Student: How does an antibody grip a surface where acidic side chains, which favor water, lie among hydrophobic patches and exposed backbone? That is the problem at this site on the DUF1902 domain-containing protein from Bosea sp.

The target sequence is: MDSKLALRVFVSHDAANSVWFVVESDIPGLNVEAPSLDALVEAVTDLAPDLIGDNMRDRDRASSEIAISIRHQLTVKPLQAA

The starting antibody Fv is: VH: QVQLVQSGAEVKKPGSSVKVSCKASGGTFRRLIISWVRQAPGQGLEWMGWIIIRYGAFNYAQKFQGRVIITADESSNTAYMELNSLKSEDTAVYYCAKLGYGRDDDDDEPDTGSLDIWGQGTMVTVSS VL: DIVLTQTPLSLPVSLGDQASISCRSSQSLLFSNGIDYLHWYLQKPGQSPKLLIYKASNRLSGVPDRFSGSGSGTDFTLKISRVEAEDLGVYFCSQMDVSMRSTFGAGTKLELK

Backbone model:
């Protein structure tokens, strides 16, 4: 599937303020915070159709479903064998 | 018809906090998006943030990041705005208002994309 | 950040006059769906603002037809064809941005000469 139908939404956790928020998004205007990851995902899912319809004219949304990938990247250090 | 009724006027000292309430009636509270806007005496309107009640999801104006907390209680149909570390320049009338946006609005009224229903305002005076 | 500039800041009129208020935006307010999210409010002394016109030109139900909004992109106008006493007060333009945030013009005070 051509990547023009897959939209990415990058999320992160602000531990100091105990909120999850959208860091960067392929969907313009998706600037939202929430008290949990689940609440953030629900808000993103609810807002995305309206924001895509309002703000993304150069995408053909009328004829197909649009996949949304919600991503939270973590960095870990692998264990070293003795 | 949604109606928004706010708590009464408050006088506060610098460094303290205020929590203004906004009770909704006449609609489905969890479907609302509530914005908070303030107006200093003789000045214009300044947006502070919004909350999507259903999810507790929010967005704050950068000027108020770290000082404002916007919440809601579905059991009482009440939204709240708390402003911490008050300064004299925070003296203003604080309004809650309904944002008319979103596809889950169940009434037959068109989405306005605007703040279409306003509370009566709450005067907060910060003085030493 | 979007800045809305209203002119004039004060508009003295006689009752029955036509009035015209301008709102200029620092960036285009036209969304890709073809809609300008630019709105007009009236605030009377001691009251909260009341919505008059939404999305540039749509009158809210119950607003008299002597009010009309026009414009697109960066330049918008509110017109009152025959000013009545109840129309006196401060008019604000406002916009909703792509993140559902609002900004407001500084206001135009419509007052008797």
């Amino acid at each position: 599937m051509d990547s023009k139908l897959a939209l990415r939404v990058f999320v992160s956790h602000d531990a100091a303020n105990s909120v999850w928020f959208v860091v960067e998004s392929d969907i313009p205007g998706l600037n939202v915070e929430a008290p949990s990851l689940d609440a953030l995902v629900e808000a993103v899912t609810d807002l995305a159709p309206d924001l895509i319809g309002d703000n993304m004219r150069d995408r053909d949304r009328a004829s197909s479903e649009i996949a949304i990938s919600i991503r939270h990247q973590l960095t870990v250090k692998p264990l070293q064998a003795a | 018809q949604v109606q928004l009724v706010q708590s009464g006027a408050e006088v506060k000292k610098p460094g303290s906090s205020v929590k203004v309430s906004c009770k909704a009636s006449g609609g489905t509270f969890r479907r609302l998006i509530i914005s908070w806007v303030r107006q200093a005496p003789g000045q214009g309107l300044e947006w502070m943030g919004w909350i999507i009640i259903r999810y507790g999801a929010f967005n704050y104006a950068q000027k108020f990041q770290g000082r404002v907390i916007i919440t809601a209680d579905e059991s009482s149909n009440t939204a709240y705005m708390e402003l911490n570390s008050l300064k004299s320049e925070d003296t203003a009338v604080y309004y809650c208002a309904k944002l008319g946006y979103g596809r889950d609005d169940d009434d037959d009224e068109p989405d306005t994309g605007s703040l279409d229903i306003w509370g009566q305002g709450t005067m907060v005076t910060v003085s030493s | 950040d979007i800045v809305l500039t209203q002119t004039p800041l004060s508009l003295p009129v006689s009752l029955g006059d036509q009035a015209s208020i301008s709102c200029r935006s620092s960036q285009s307010l036209l969304f890709s769906n073809g809609i300008d999210y630019l709105h007009w409010y009236l605030q009377k002394p001691g009251q909260s603002p009341k919505l008059l016109i939404y999305k540039a030109s749509n009158r809210l139900s119950g607003v008299p037809d002597r009010f009309s909004g026009s414009g697109s992109g960066t330049d918008f106008t509110l017109k009152i064809s025959r000013v009545e006493a109840e129309d006196l007060g401060v008019y604000f333009c406002s916009q909703m941005d792509v993140s559902m945030r609002s900004t407001f013009g500084a206001g135009t005070k419509l007052e008797l000469k």

Tutor: Every structure and binding outcome here is computed rather than measured. H: and L: mark the binder's heavy and light chains, target residues have no prefix, and numbering is sequential along each chain. Each step alters the parent, the best design so far, which is replaced only after a predicted gain.

Student: What comes of H:tyrosine 55 to lysine with L:serine 32 to glutamate?

Tutor: H:Tyr55 lies against helix residues Glu42, Ala43 and Asp46, while L:Ser32 hydrogen-bonds to the backbone from Asp54 to Arg57. The predicted loss is large, with no reliable pose. Lost ring packing or an acid near Asp54 could be responsible.

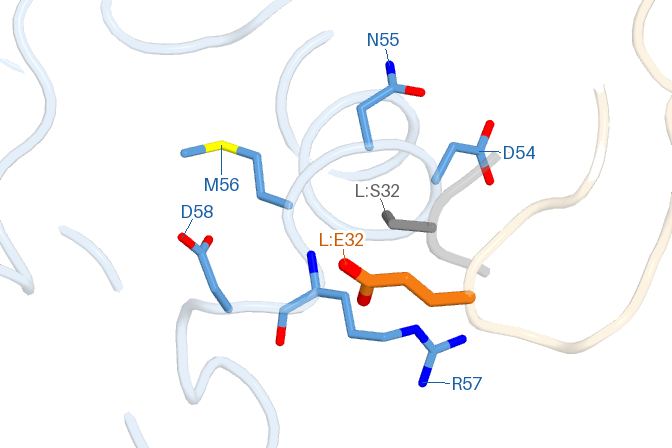
L:serine 32 to glutamate, overlaid on the parent's pose near Asp54 to Asp58, with the old side chain gray, the new orange and target residues blue. The close-ups each come from a single predicted structure, whose polar contacts are dashed; the text goes by what most predictions agree on, which may be fewer bonds.

Student: And H:tryptophan 50 to serine with H:tyrosine 55 to alanine?

Tutor: The tryptophan covers Val32 and the tyrosine rests on the helix. Predicted affinity is far lower, and the binder's placement becomes uncertain. Removing both rings probably strips away too much packing surface.

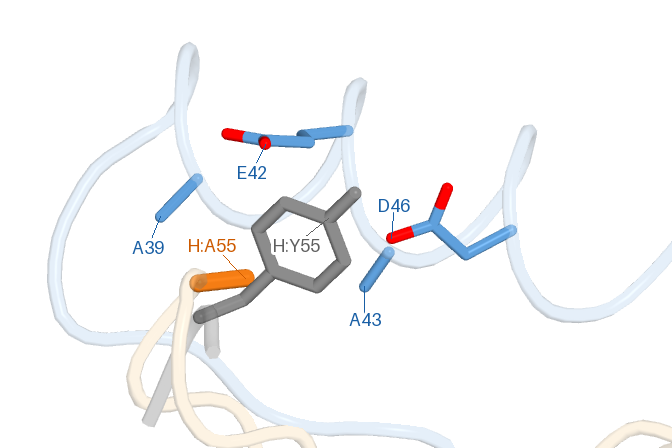
H:tyrosine 55 to alanine, beside Glu42, Ala43 and Asp46.

Student: What about H:glycine 56 to valine with H:aspartate 104 to asparagine?

Tutor: The glycine grazes Glu33, Ala34 and Pro35; the aspartate has no lasting contact. This step is a predicted loss. Valine meets Pro35 and H:Arg103 trades packing on Asp50 for a salt bridge with Asp46, while L:Ser32 loses its bond to Arg57. The loop may prefer glycine's flexibility, though neither substitution is isolated.

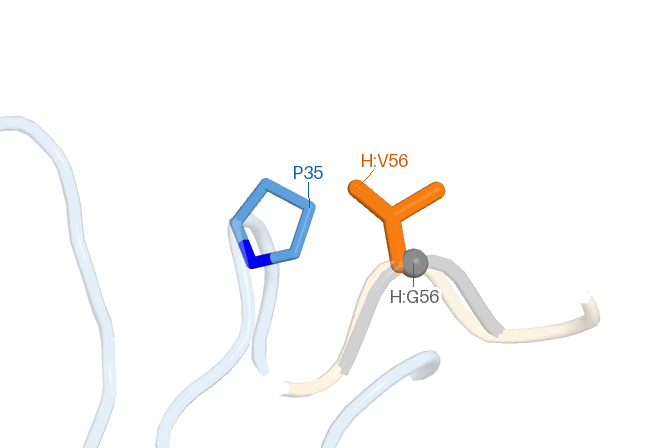
H:glycine 56 to valine, beside Pro35.

Student: What does H:aspartate 105 to tyrosine do?

Tutor: The aspartate makes no stable contact, and predicted affinity is essentially unchanged. Tyrosine finds no partner either, which may be why. The bond from L:Ser32 to Arg57 disappears at little apparent cost, and the parent stays.

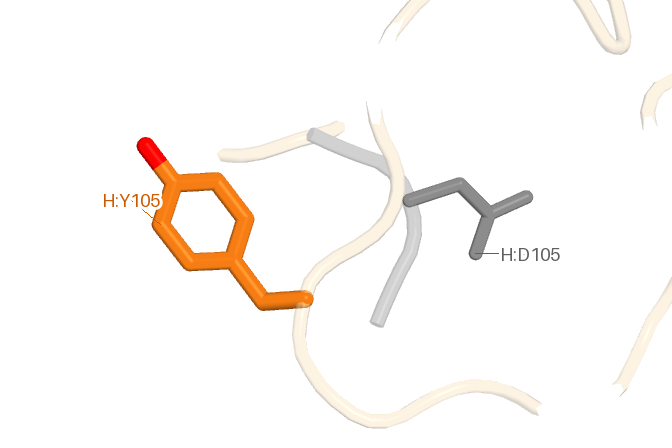
H:aspartate 105 to tyrosine, with the parent overlaid on the new pose and no target residue close enough to draw.

Student: How about L:asparagine 33 to leucine?

Tutor: The asparagine touches Asp54 and hydrogen-bonds to it, including backbone to backbone. A large predicted loss follows, leaving no dependable pose. A branched, wholly nonpolar side chain may suit this polar spot poorly.

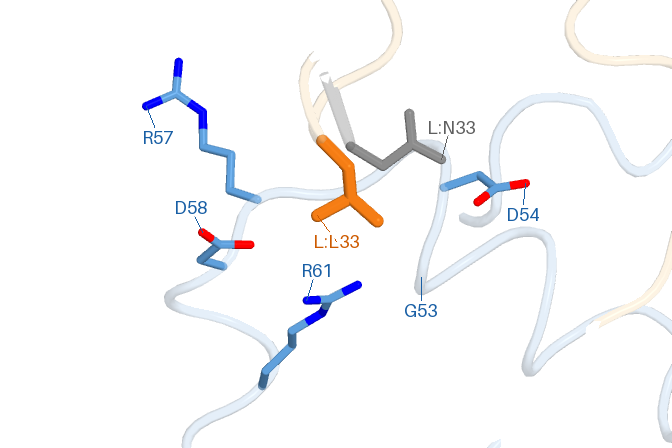
L:asparagine 33 to leucine, near Gly53, Asp54 and Arg57.

Student: And H:tyrosine 55 to methionine with L:serine 32 to arginine?

Tutor: The tyrosine lies along the helix, and the serine holds the backbone around Asp54. Predicted affinity falls sharply, and no convincing complex emerges. Despite the target's acidity, arginine may be too bulky here, or methionine may be a poor substitute for a ring.

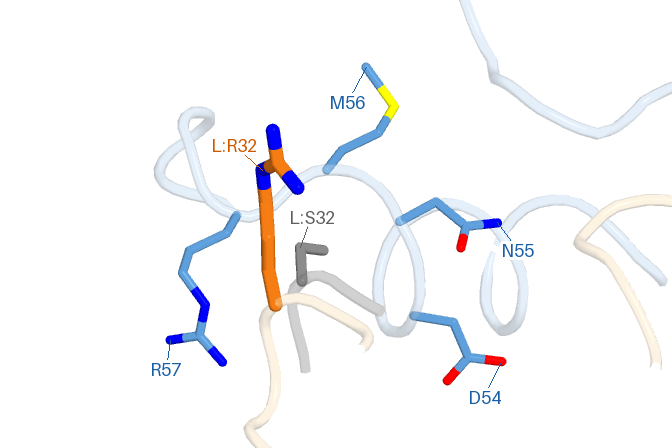
L:serine 32 to arginine, overlaid on the parent's pose near Asp54 to Arg57.

Student: What about H:arginine 103 to lysine with L:serine 32 to glycine?

Tutor: The arginine contacts Pro49 and Asp50, bonding to the latter through its own backbone; the serine nestles against Asn55 and Arg57. This is a large predicted loss, without a settled pose. Glycine removes a hydroxyl and may loosen the loop, but lysine could contribute too.

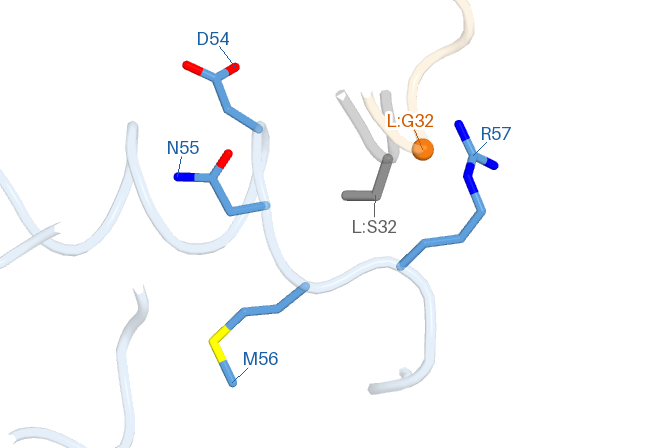
L:serine 32 to glycine, overlaid on the parent's pose near Asp54 to Arg57.

Student: What comes of L:glycine 34 to serine with L:valine 98 to serine?

Tutor: The glycine has no regular partner, and the valine sits against Gly29 and Asn55. Predicted affinity is higher, so both substitutions enter the parent. L:Ser98 bonds through its backbone to Asn55, while L:Ser34 makes no steady contact. Elsewhere, H:Tyr101 bonds to the Asp50 backbone, L:Tyr37 bonds to Asp54 and L:Phe31 packs there, although L:Asn33 loses its backbone pairing. The loops seem to settle differently, through either substitution or both.

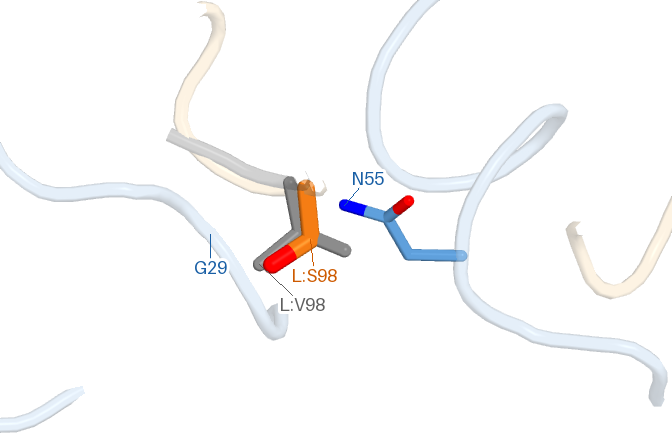
L:valine 98 to serine, beside Gly29 and Asn55.

Student: And L:phenylalanine 31 to glutamine with L:serine 32 to histidine?

Tutor: The phenylalanine now leans on Asp54, and the serine still bonds along the backbone from there to Arg57. The predicted loss is large, with no trustworthy pose. Histidine may crowd that backbone. Every replacement of L:Ser32 so far fares badly, though always alongside another substitution.

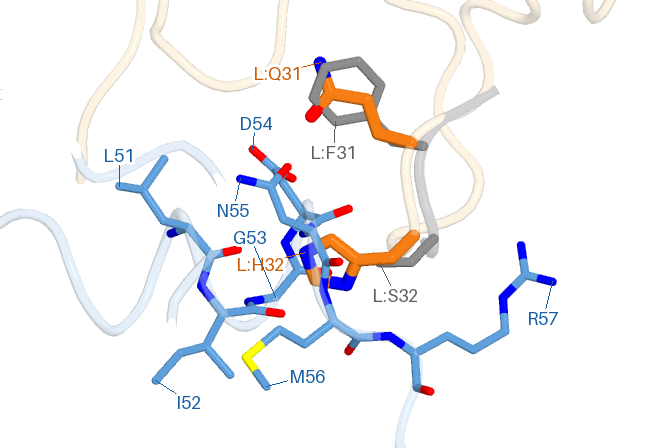
L:serine 32 to histidine and L:phenylalanine 31 to glutamine, overlaid on the parent's pose near Leu51 to Arg57.

Student: How about H:arginine 54 to lysine with L:phenylalanine 31 to glutamate?

Tutor: The arginine has no persistent contact; the phenylalanine rests on Asp54. The pair brings a predicted gain and is carried forward. Glutamate only brushes Asp54, while new hydrogen bonds join H:Tyr55 to Asp46 and L:Asn33 to the Gly53 backbone. Those may account for the gain, which an acid beside Asp54 does not readily explain.

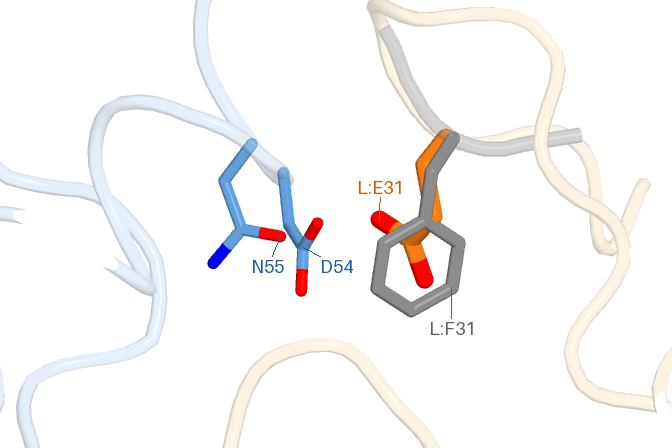
L:phenylalanine 31 to glutamate, beside Asp54 and Asn55.

Student: What about H:tyrosine 55 to tryptophan with H:alanine 57 to arginine?

Tutor: The tyrosine now bonds to Asp46 as well as covering the helix, and the alanine lightly touches Val32, Glu33, Ala34 and Ala43. Predicted affinity is much lower, and the pose is unresolved. Both replacements are larger, so crowding is plausible.

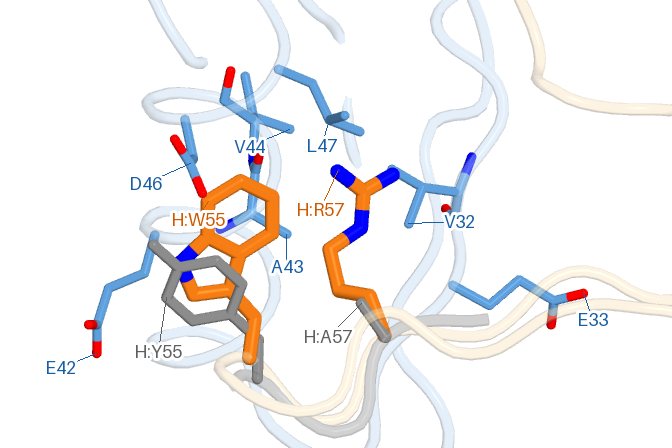
H:tyrosine 55 to tryptophan and H:alanine 57 to arginine, overlaid on the parent's pose near Val32, Glu33, Ala43 and Asp46.

Student: And H:phenylalanine 58 to tyrosine with H:arginine 103 to serine?

Tutor: The phenylalanine contacts Val19, Glu33 and Ala34 and pairs backbones with Glu33; the arginine's backbone bonds to Asp50. A large predicted loss results, with no clear placement. The added hydroxyl may fit poorly against the strands, or losing a positive charge near Asp50 may hurt.

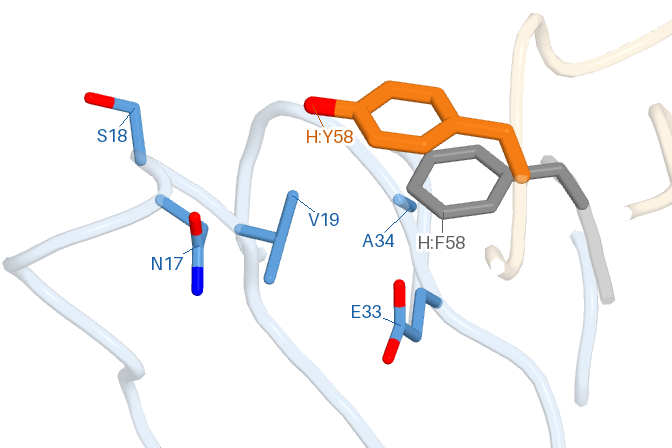
H:phenylalanine 58 to tyrosine, near Val19, Glu33 and Ala34.

Student: What does H:isoleucine 52 to phenylalanine do?

Tutor: The isoleucine meets Leu47. Predicted affinity drops steeply, and no pose is reliable. Since both side chains are hydrophobic, size or shape is the likely problem.

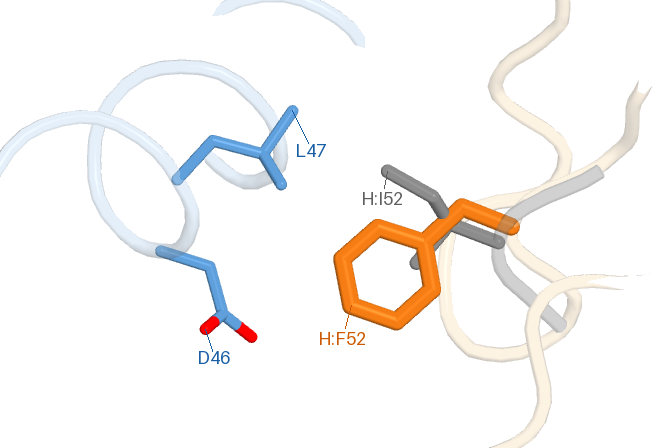
H:isoleucine 52 to phenylalanine, beside Asp46 and Leu47.

Student: And L:glutamate 31 to asparagine?

Tutor: The glutamate scarcely reaches Asp54. This is a predicted gain, and the variant becomes the parent. L:Asn31 packs against Asp54 and hydrogen-bonds to it. Replacing a like charge with a neutral donor probably helps, even though H:Asp111 now sits near the acidic Asp50.

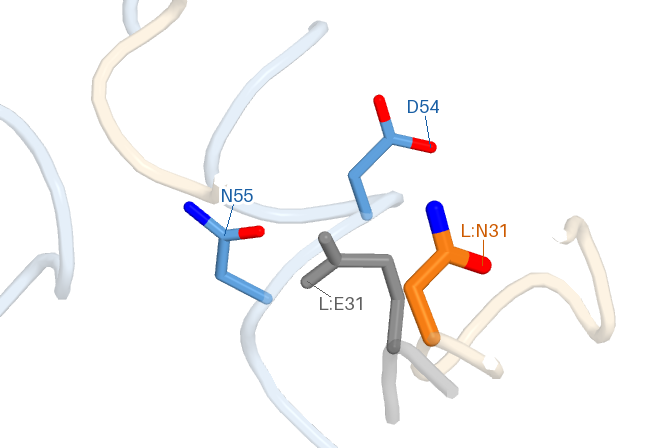
L:glutamate 31 to asparagine, beside Asp54 and Asn55.

Student: What comes of L:tyrosine 37 to phenylalanine with L:serine 99 to threonine?

Tutor: The tyrosine hydrogen-bonds to Asp54, and the serine to the target's Asn31 and Gly29 backbone. Predicted affinity is lower. Both replacements still touch those partners but lose the hydrogen bonds, suggesting that packing alone does not compensate at one or both positions.

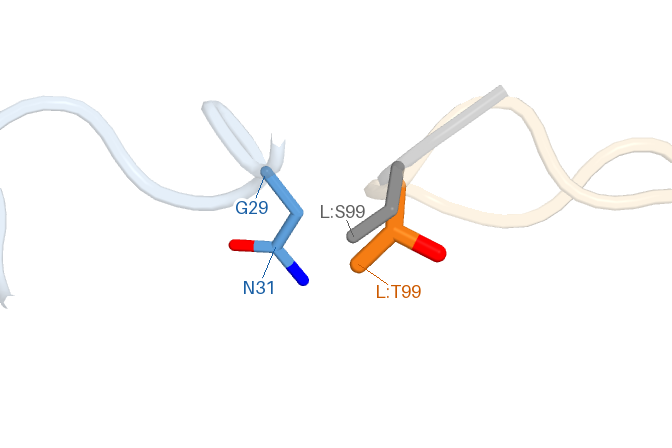
L:serine 99 to threonine, beside the target's Gly29 and Asn31.

Student: How about H:leucine 99 to methionine?

Tutor: The leucine has no sustained contact with the target. Even so, the predicted loss is large. Methionine has none either, but H:Tyr101 shifts its packing from Leu51 to Leu47 and loses its bonds to Asp50 and Asp54. The leucine probably supports the loop that positions this tyrosine.

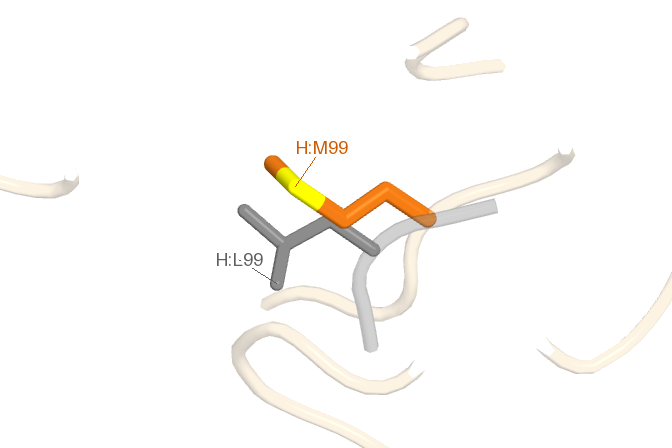
H:leucine 99 to methionine, with no target residue close enough to draw.

Student: And L:asparagine 33 to tyrosine with L:serine 98 to glutamine?

Tutor: The asparagine bonds to Asp54 and the Gly53 backbone, and the serine's backbone to Asn55. Predicted affinity holds about level, so the parent stays. Tyrosine lies against Gly53 and Asp54, glutamine keeps the Asn55 bond and adds packing, and L:Ser32 gains bonds to the target's backbone. These may offset the lost asparagine bonds. Unlike leucine, tyrosine offers a flat ring with a polar tip, perhaps a better match here.

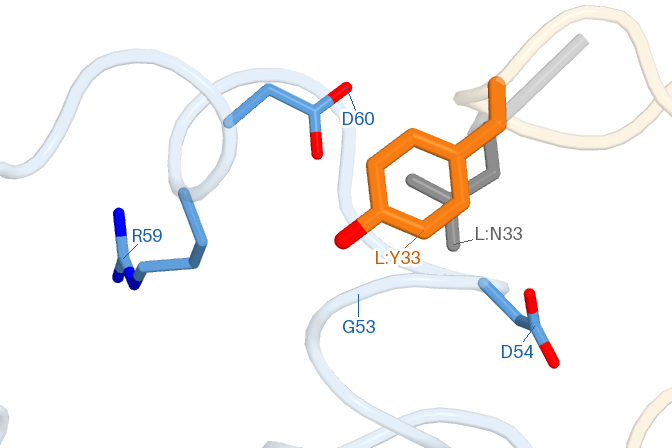
L:asparagine 33 to tyrosine, near Gly53 and Asp54.

Student: What about H:glycine 102 to lysine with L:serine 99 to asparagine?

Tutor: The glycine skims Asp50, while the serine bonds to the target's Gly29 and Asn31. The step gives a large predicted loss. Lysine finds no stable partner, asparagine only grazes the Gly29 loop, and H:Arg103 loses its backbone bond to Asp50. Either substitution may disturb a close fit.

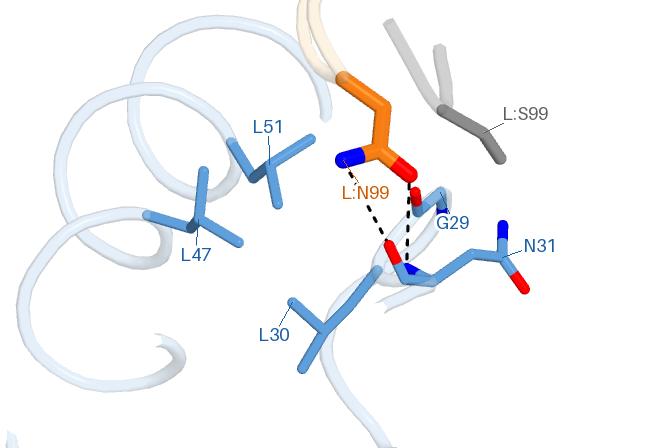
L:serine 99 to asparagine, near the target's Gly29, Leu30 and Asn31.

Student: Which design is best overall?

Tutor: It carries H:arginine 54 to lysine, L:phenylalanine 31 to asparagine, L:glycine 34 to serine and L:valine 98 to serine. Its predicted affinity is far higher than the starting design's, and its interface is confidently modelled.

Its sequence is: VH: QVQLVQSGAEVKKPGSSVKVSCKASGGTFRRLIISWVRQAPGQGLEWMGWIIIKYGAFNYAQKFQGRVIITADESSNTAYMELNSLKSEDTAVYYCAKLGYGRDDDDDEPDTGSLDIWGQGTMVTVSS VL: DIVLTQTPLSLPVSLGDQASISCRSSQSLLNSNSIDYLHWYLQKPGQSPKLLIYKASNRLSGVPDRFSGSGSGTDFTLKISRVEAEDLGVYFCSQMDSSMRSTFGAGTKLELK

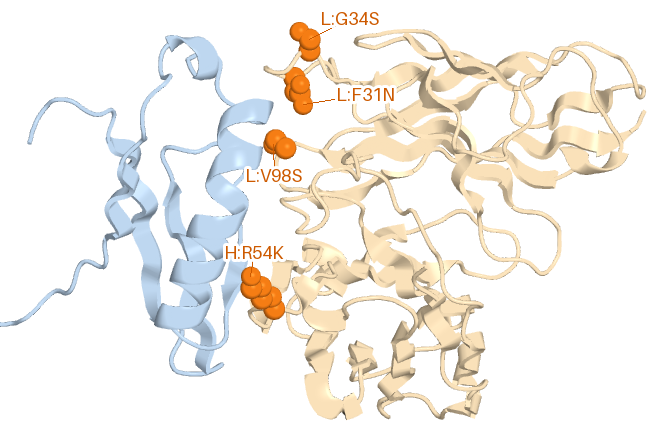
The whole final complex, with the target pale blue, the binder pale orange and side chains that differ from the start as orange spheres.

Student: So what does this target want from a binder?

Tutor: The predictions favor neutral hydrogen-bond donors around Asp54, supplied by L:Asn31, L:Asn33, L:Tyr37 and H:Tyr101, with H:Leu99 apparently supporting the last. They favor small polar residues against the target's backbone at L:Ser32 and L:Ser99, and a backbone bond from L:Ser98 to Asn55.

For packing, they favor keeping H:Trp50 on Val32, H:Phe58 along the strands, H:Tyr55 on the helix at Asp46, and H:Ile52 and L:Met100 on Leu47, although several of these change only in pairs and L:Met100 never varies.

Single substitutions argue against phenylalanine at H:52, leucine at L:33, methionine at H:99 and keeping an acid at L:31. Paired ones caution against enlarging H:Gly56 or H:Gly102. And although the site is acidic, no step that introduces lysine or arginine at a neutral position brings a predicted gain.